The starting design was a 124-residue nanobody set against PQQ-dependent glucose dehydrogenase, possibly a single domain of it.

Target: MLKYLPIAALSLFAAALTAAPASAQDAAAGAKLYASNCSACHGPDRAGMPGTFPALTDVNKRLDPKQIKEKIQKGGGLMPPFGQLSQKDVEDIAAFLKQ

Starting nanobody: QVQLQESGGGLVQAGGSLRLSCAASEHSSSIVIKGWFRQAPGKEREFVAAIKSSDGSTYYADSVKGRFTISRDNAKRTQYLQMSSLKPEDTAVYYCAAFAFYYSDGYSGMEAYWGQGTQVTVSS

This is the structural model for those sequences.
């Protein structure tokens, strides 16, 4: 005689409501945006190319987040303006660059 | 897809001149920067000169200012590097480059196109 075991009482794995952090910035999304928009000039390691494409490894020590955002949006010198990036995209890139 | 082909390299004596050319396989309005870079043996690739597509403004490495001139002929899809007063330290493989914005399926980015390189050798 086969006896069945009731698969009883695991009925309440309520989906854990992990509160997603309310985030104005997302460094992981910023890393992907950096790879596609910035790394062609500044390098995947953020080392840049001295004389034209500055290193971005220490950019958070030289520019605050607002200045980083403005540089991306407006460009300057050889750097073109990235007008196609949303404000959220630019904030995410700045969060990545802070690391 | 843009392909770049350099020409005009060679052997030249110190104090001499060369003109490098870079022909593009097609015109692209999404190219925002055109430039020249060089790599000497045992060194990292370094910036030489660039021209901004939007306004034609030019940028030079300090080591070449006053000796090198970047220019373009959009009708021929060609950019040039006029090199004068050449020095042995200018010996390198010279690469032309183009940097272009792209948009695909709601994603945007910047892509670099590189030529194969042309050797410039400056003898003393």
């Amino acid at each position: 005689m086969l006896k069945y075991l009731p698969i009883a009482a695991l009925s309440l794995f309520a989906a854990a409501l992990t509160a997603a952090p309310a985030s104005a910035q997302d460094a992981a999304a910023g890393a992907k945006l950096y790879a596609s928009n910035c790394s062609a000039c500044h390098g995947p390691d953020r080392a840049g190319m001295p004389g034209t494409f500055p290193a971005l490894t220490d950019v958070n020590k030289r520019l605050d987040p607002k200045q980083i955002k403005e540089k991306i949006q407006k460009g300057g010198g050889l750097m073109p303006p990235f007008g196609q990036l949303s404000q959220k995209d630019v904030e995410d890139i700045a969060a990545f660059l802070k690391q | 897809q843009v392909q770049l082909q350099e020409s005009g390299g060679g052997l030249v004596q110190a104090g001499g001149s060369l003109r490098l050319s870079c022909a593009a396989s097609e015109h692209s309005s999404s190219i925002v920067i055109k430039g020249w870079f060089r790599q000497a043996p045992g060194k990292e690739r370094e910036f030489v000169a660039a021209i901004k597509s939007s306004d034609g403004s030019t940028y030079y490495a300090d080591s070449v200012k006053g000796r090198f001139t970047i220019s373009r002929d959009n009708a021929k899809r060609t950019q040039y590097l006029q090199m004068s007063s050449l020095k042995p330290e200018d010996t390198a493989v010279y690469y032309c480059a183009a940097f272009a914005f792209y948009y695909s399926d709601g994603y945007s980015g910047m892509e670099a196109y590189w030529g194969q390189g042309t050797q410039v050798t400056v003898s003393s």

Residues are numbered sequentially along each chain, not by an antibody scheme. All structures were predicted, and every effect on binding was a judgement computed from them, not a measurement.

The nanobody's CDR1 and CDR2 lay against the target's loop at Gly77, Leu78 and Pro80, while framework residues Phe37 and Phe47 covered its stretch from Met49 to Phe53. CDR3 reached the target's helical Ser36, Asn37 and Cys41 and its loop residues Phe82 and Gln84.

## Variant 1

Mutating glycine 109 to valine and glutamate 111 to leucine raised predicted affinity. Val109 packed against the target's Ser36, which glycine had only grazed, while position 111 stayed marginal. Nearby, Ser108 and Met110 engaged the target's Asn37 more fully. Phe47 gained a backbone hydrogen bond to the target's Pro50, though Val32 lost its contact with Pro80. Valine may have steadied CDR3, and both mutations were kept.

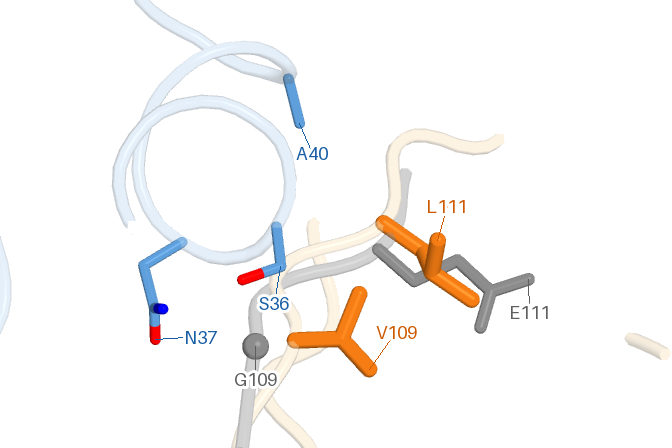
Positions 109 and 111, with old side chains in gray, new valine and leucine in orange, and target Ser36, Asn37 and Ala40 in blue. These views use one predicted model apiece and draw its polar contacts as dashes; a bond that most other predictions lack is treated as absent in the text.

## Variant 2

Phenylalanine 101 to valine, with serine 108 to threonine, was predicted to impair binding severely. Phe101 had rested on the target's Phe82 and Gln84, and Ser108 had hydrogen-bonded to its Asn37 and Gln84. No reliable binding geometry emerged, perhaps because valine fell short or threonine's methyl crowded the site.

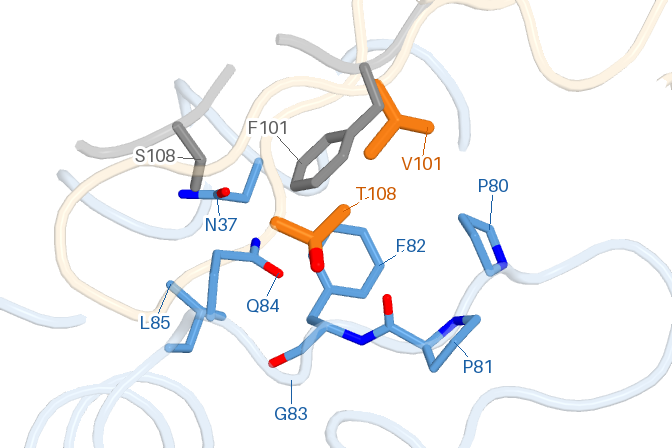
Val101 and Thr108, overlaid on the earlier pose, near target Asn37, Phe82 and Gln84.

## Variant 3

With tyrosine 59 changed to leucine and phenylalanine 101 to histidine, computed binding fell sharply. The nanobody settled differently. Position 59 moved from the target's Gly77 and Leu78 to Pro80 and Phe82, while His101 hydrogen-bonded to the target backbone at Ser39 and Ala40. These new contacts evidently did not make up for the old.

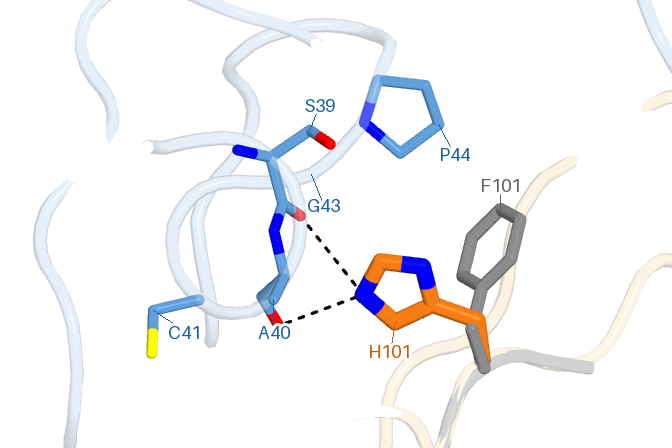
His101 near target Ser39 and Ala40, with the old binder overlaid on the new pose.

## Variant 4

Isoleucine 33 to threonine and serine 108 to glutamine gave what was expected to be a much weaker binder, with no dependable placement. Threonine put a hydroxyl where Ile33 had met the target's nonpolar Leu78, and glutamine may have been too long to reproduce serine's hydrogen bonds.

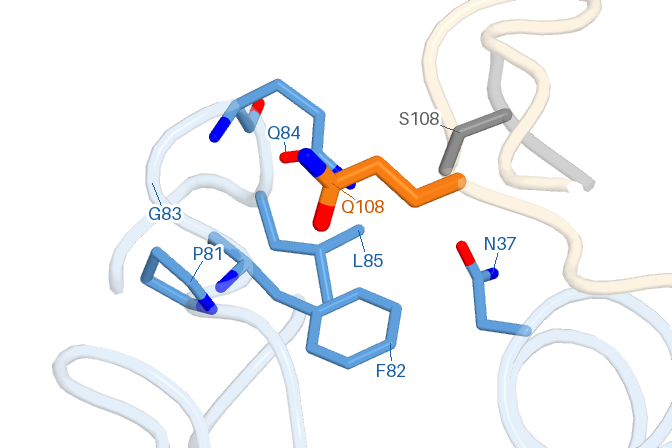
Gln108, overlaid on the earlier pose, near target Asn37 and Gln84.

## Variant 5

Serine 108 to threonine, now with leucine 111 to phenylalanine, was strongly disfavored by the calculation. The docking became uncertain. Leu111 had only brushed the target's Ala40, so suspicion fell on the well-connected Ser108, although the bulkier ring could also have interfered.

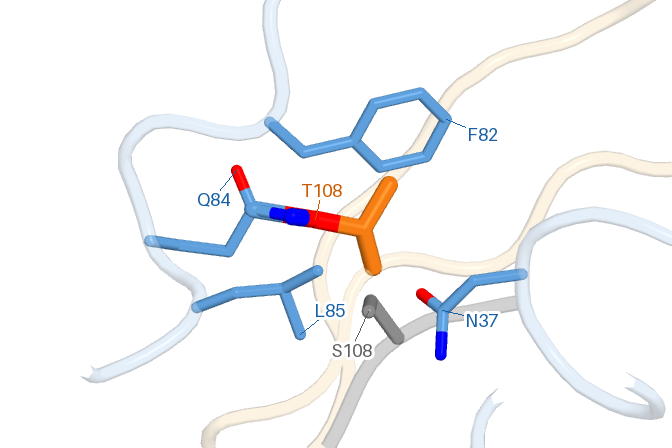
Thr108 beside target Asn37, Phe82, Gln84 and Leu85.

## Variant 6

Isoleucine 51 to leucine and tyrosine 103 to isoleucine were together predicted to improve binding. Position 51 made no lasting target contact in either form, and Ile103 lay against the target's Gln84 as tyrosine had. An aromatic ring thus seemed unnecessary there, but the contacts did not explain the gain. Both mutations were carried forward.

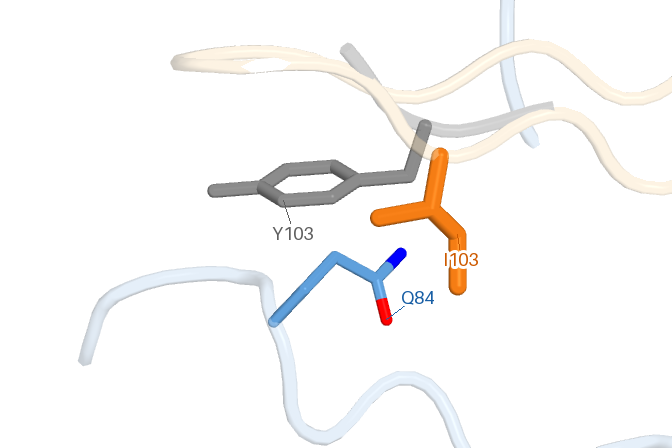
Tyrosine 103 to isoleucine, beside target Gln84.

## Variant 7

After isoleucine 33 to tyrosine and leucine 111 to histidine, predicted affinity was far lower than for the best design so far. No convincing complex formed in the model. Tyrosine may have been too large for Ile33's place against the target's Leu78, while histidine replaced a residue at the fringe of the interface.

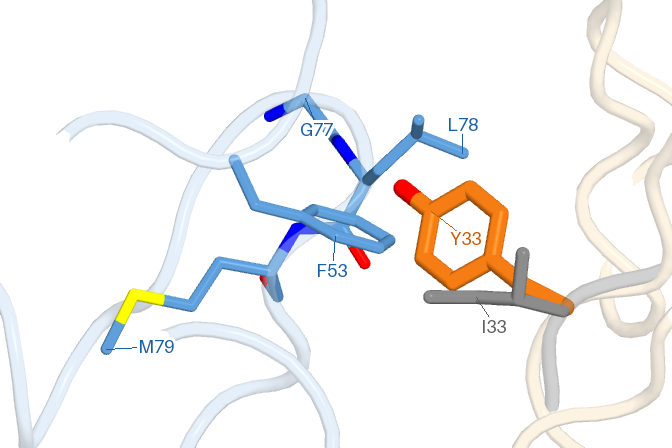
Tyr33, overlaid on the earlier pose, near target Phe53 and Leu78.

## Variant 8

Computed binding went up with phenylalanine 101 to leucine and aspartate 105 to serine. Phe101 had by then been touching the target's Pro80 and Phe82, and leucine kept only Phe82. Position 105 lost a negative charge but had no consistent target contact before or after. Leucine apparently supplied enough nonpolar surface, though the source of the gain was unclear. This became the best design so far.

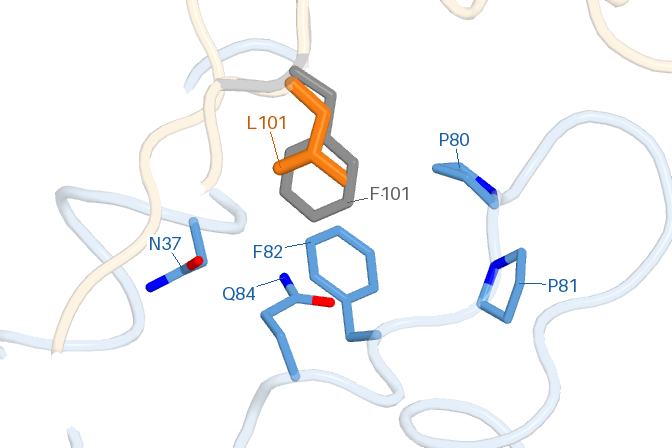
Phenylalanine 101 to leucine, near target Pro80 and Phe82.

## Variant 9

The calculation heavily disfavored isoleucine 33 to valine combined with methionine 110 to glutamate, and found no trustworthy arrangement. Ile33 had spanned the target's Phe53 and Leu78. Met110 had shared a backbone hydrogen bond with its Ser36 and lain against Asn37, Ala40 and Pro80. A charge in that partly nonpolar setting was plausibly costly, as was shortening residue 33.

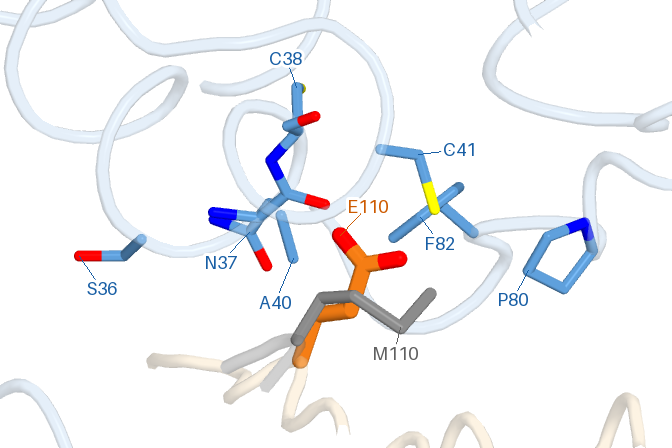
Glu110 near target Ser36, Asn37, Ala40 and Pro80.

## Variant 10

Lysine 52 to serine and tyrosine 59 to arginine lowered predicted affinity greatly. Both original residues had held the target's Gly77, with lysine hydrogen-bonding to its backbone. In a different pose, Ser52 touched the target's Met49, and Arg59 bonded to the backbone of Cys41 and Gly48. Losing the grip on Gly77 probably let the nanobody shift.

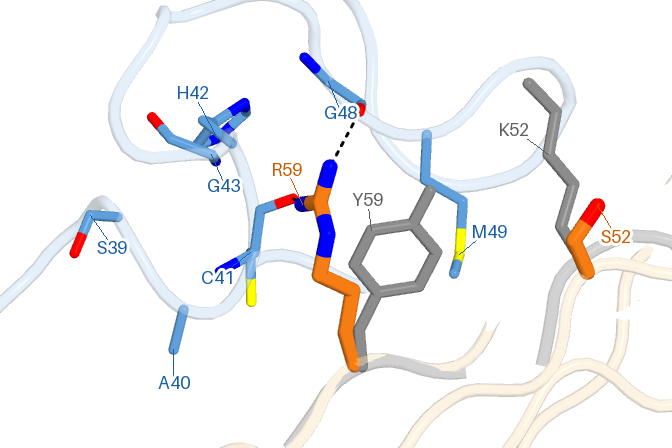
Ser52 and Arg59 near target Cys41, Gly48 and Met49, with the old binder overlaid on the new pose.

## Variant 11

Tyrosine 59 to phenylalanine, paired with valine 109 to proline, was expected to make a far weaker binder. Phe59 still covered the target's Gly77 and Leu78, but Pro109 only skimmed its Ser36 and Asn37. Lys52 stopped packing against Gly77, and Ser108 lost a hydrogen bond to Asn37. Proline may have distorted CDR3, though the missing tyrosine hydroxyl could also have mattered.

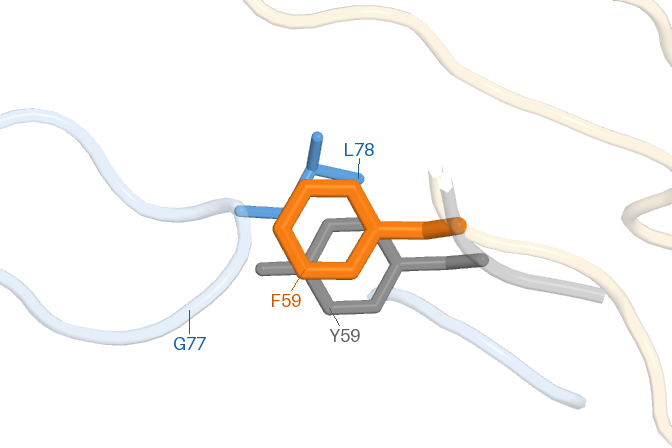
Tyrosine 59 to phenylalanine, beside target Gly77 and Leu78.

## Variant 12

Computed binding dropped steeply with phenylalanine 99 to asparagine and leucine 111 to proline, leaving the pose unresolved. Phe99 had covered the target's Cys41 and Phe53, a nonpolar patch poorly suited to a small amide. Proline may additionally have strained the CDR3 backbone.

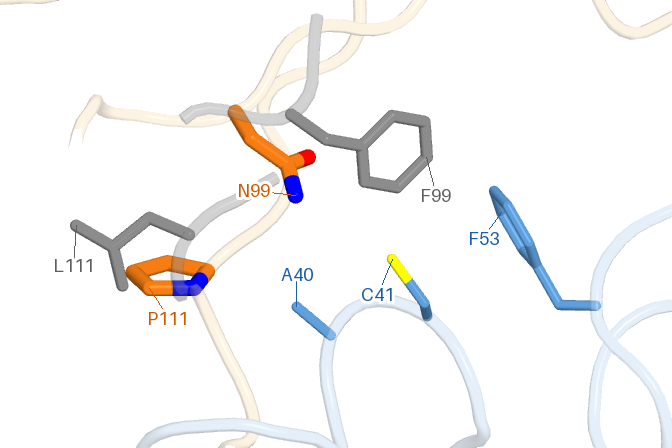
Asn99 and Pro111, overlaid on the earlier pose, near target Ala40, Cys41 and Phe53.

## Variant 13

Isoleucine 33 to valine, this time with serine 108 to lysine, was predicted to impair binding badly. The model could not place the nanobody with assurance. Valine offered less surface to the target's Phe53 and Leu78, and lysine was probably too long for serine's spot between Asn37 and Gln84.

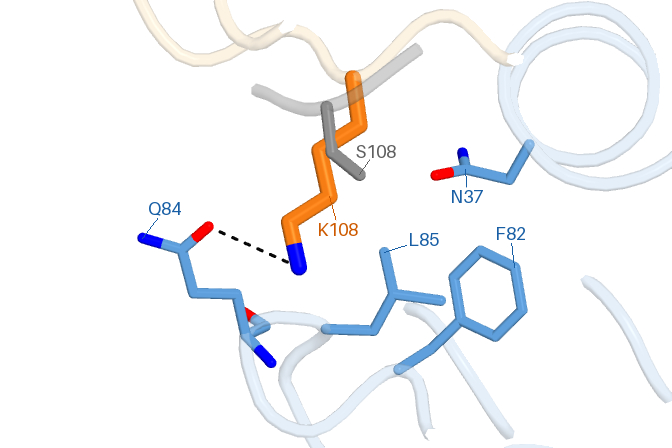
Lys108 near target Asn37, Phe82, Gln84 and Leu85.

## Variant 14

Predicted affinity was much lower for isoleucine 33 to glutamate with serine 108 to glycine, and the binding geometry was again in doubt. Glutamate brought charge to the target's nonpolar Phe53 and Leu78, while glycine removed the hydroxyl available to its Asn37 and Gln84. Either could have been responsible.

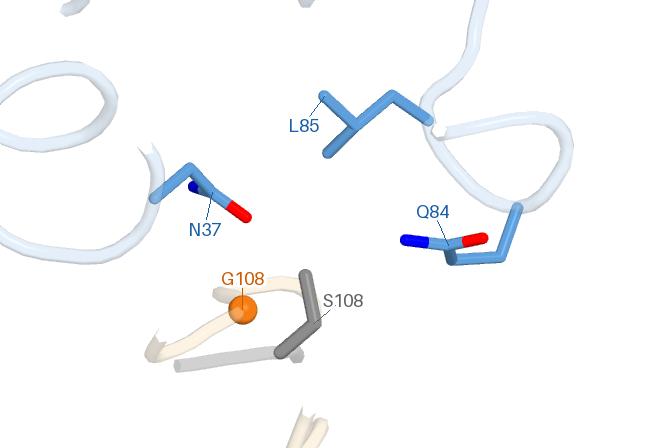
Serine 108 to glycine, near target Asn37, Gln84 and Leu85.

## Variant 15

Serine 108 to arginine and valine 109 to threonine sent computed binding far down, with no credible pose. Arginine can donate hydrogen bonds, but presumably not from within the space serine had occupied. Threonine kept valine's shape while making the contact with the target's Ser36 more polar.

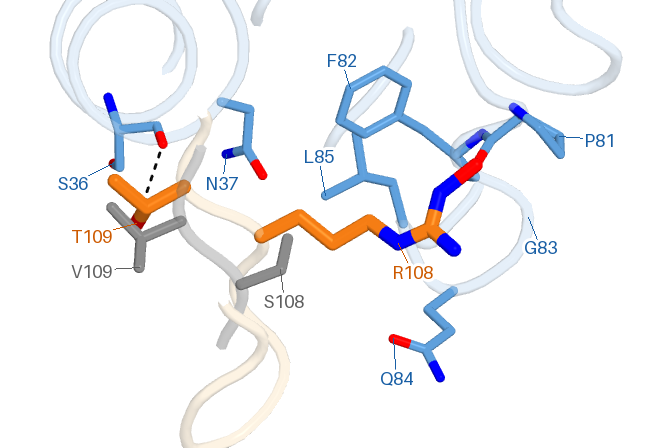
Arg108 and Thr109 near target Ser36, Asn37 and Gln84.

## Variant 16

Serine 108 to alanine, with alanine 112 to glycine, was strongly disfavored by the calculation. Ala108 retained the backbone hydrogen bond to the target's Asn37 and the packing on Gln84, but lost the side-chain bonds to both. Position 112 remained at the edge of the target's Ala40. This suggested that serine's hydroxyl mattered, although glycine might also have loosened the loop.

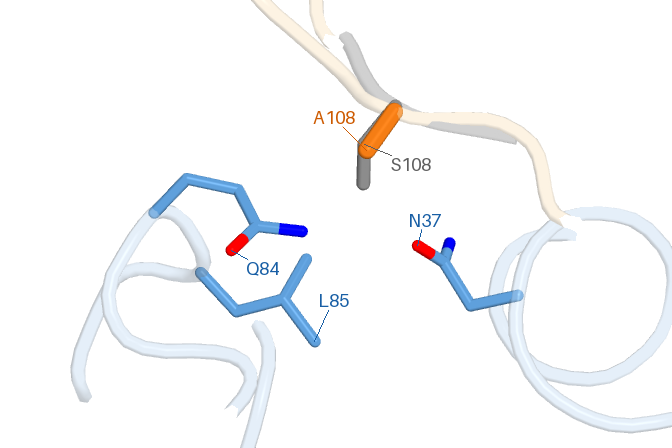
Serine 108 to alanine, near target Asn37, Gln84 and Leu85.

## The resulting design

Variant 8 was the best overall, with a confidently modelled interface and much higher predicted affinity than the start. It carried Leu51, Leu101, Ile103, Ser105, Val109 and Leu111.

Its sequence: QVQLQESGGGLVQAGGSLRLSCAASEHSSSIVIKGWFRQAPGKEREFVAALKSSDGSTYYADSVKGRFTISRDNAKRTQYLQMSSLKPEDTAVYYCAAFALYISSGYSVMLAYWGQGTQVTVSS

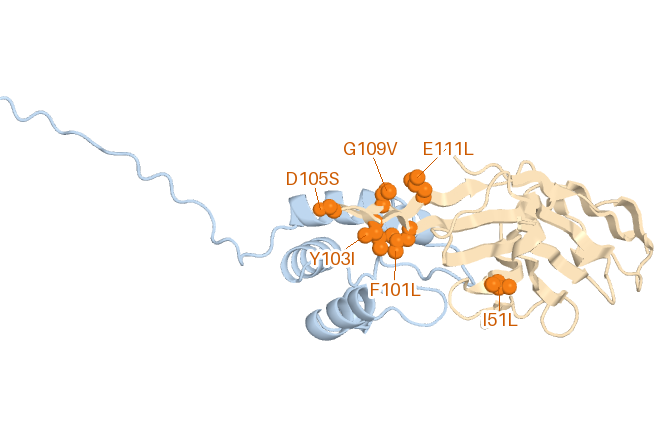
The final complex, with the target pale blue, the binder pale orange and side chains differing from the start as orange spheres.

Because mutations came in pairs, individual preferences remained inferences. The predictions favored nonpolar cover for the target's hydrophobic surface: binder Ile33 on Phe53 and Leu78, Phe99 on Cys41 and Phe53, Leu101 on Phe82, and Met110 on Ala40 and Pro80. The binder's Lys52 and Tyr59 held the target's Gly77, while the untested framework residues Phe37, Phe47 and Trp114 covered its Met49, Gly51 and Thr52.

Near the target's Ser36, Asn37 and Gln84, the calculations favored a small hydrogen-bonding serine at binder position 108, flanked by valine at 109, with isoleucine sufficient at 103. They argued against replacing Ser108, Ile33 or Tyr59, since every such variant fared far worse. They also gave reason to avoid polar or charged side chains at 33, 99, 101 and 110, and proline at 109 or 111.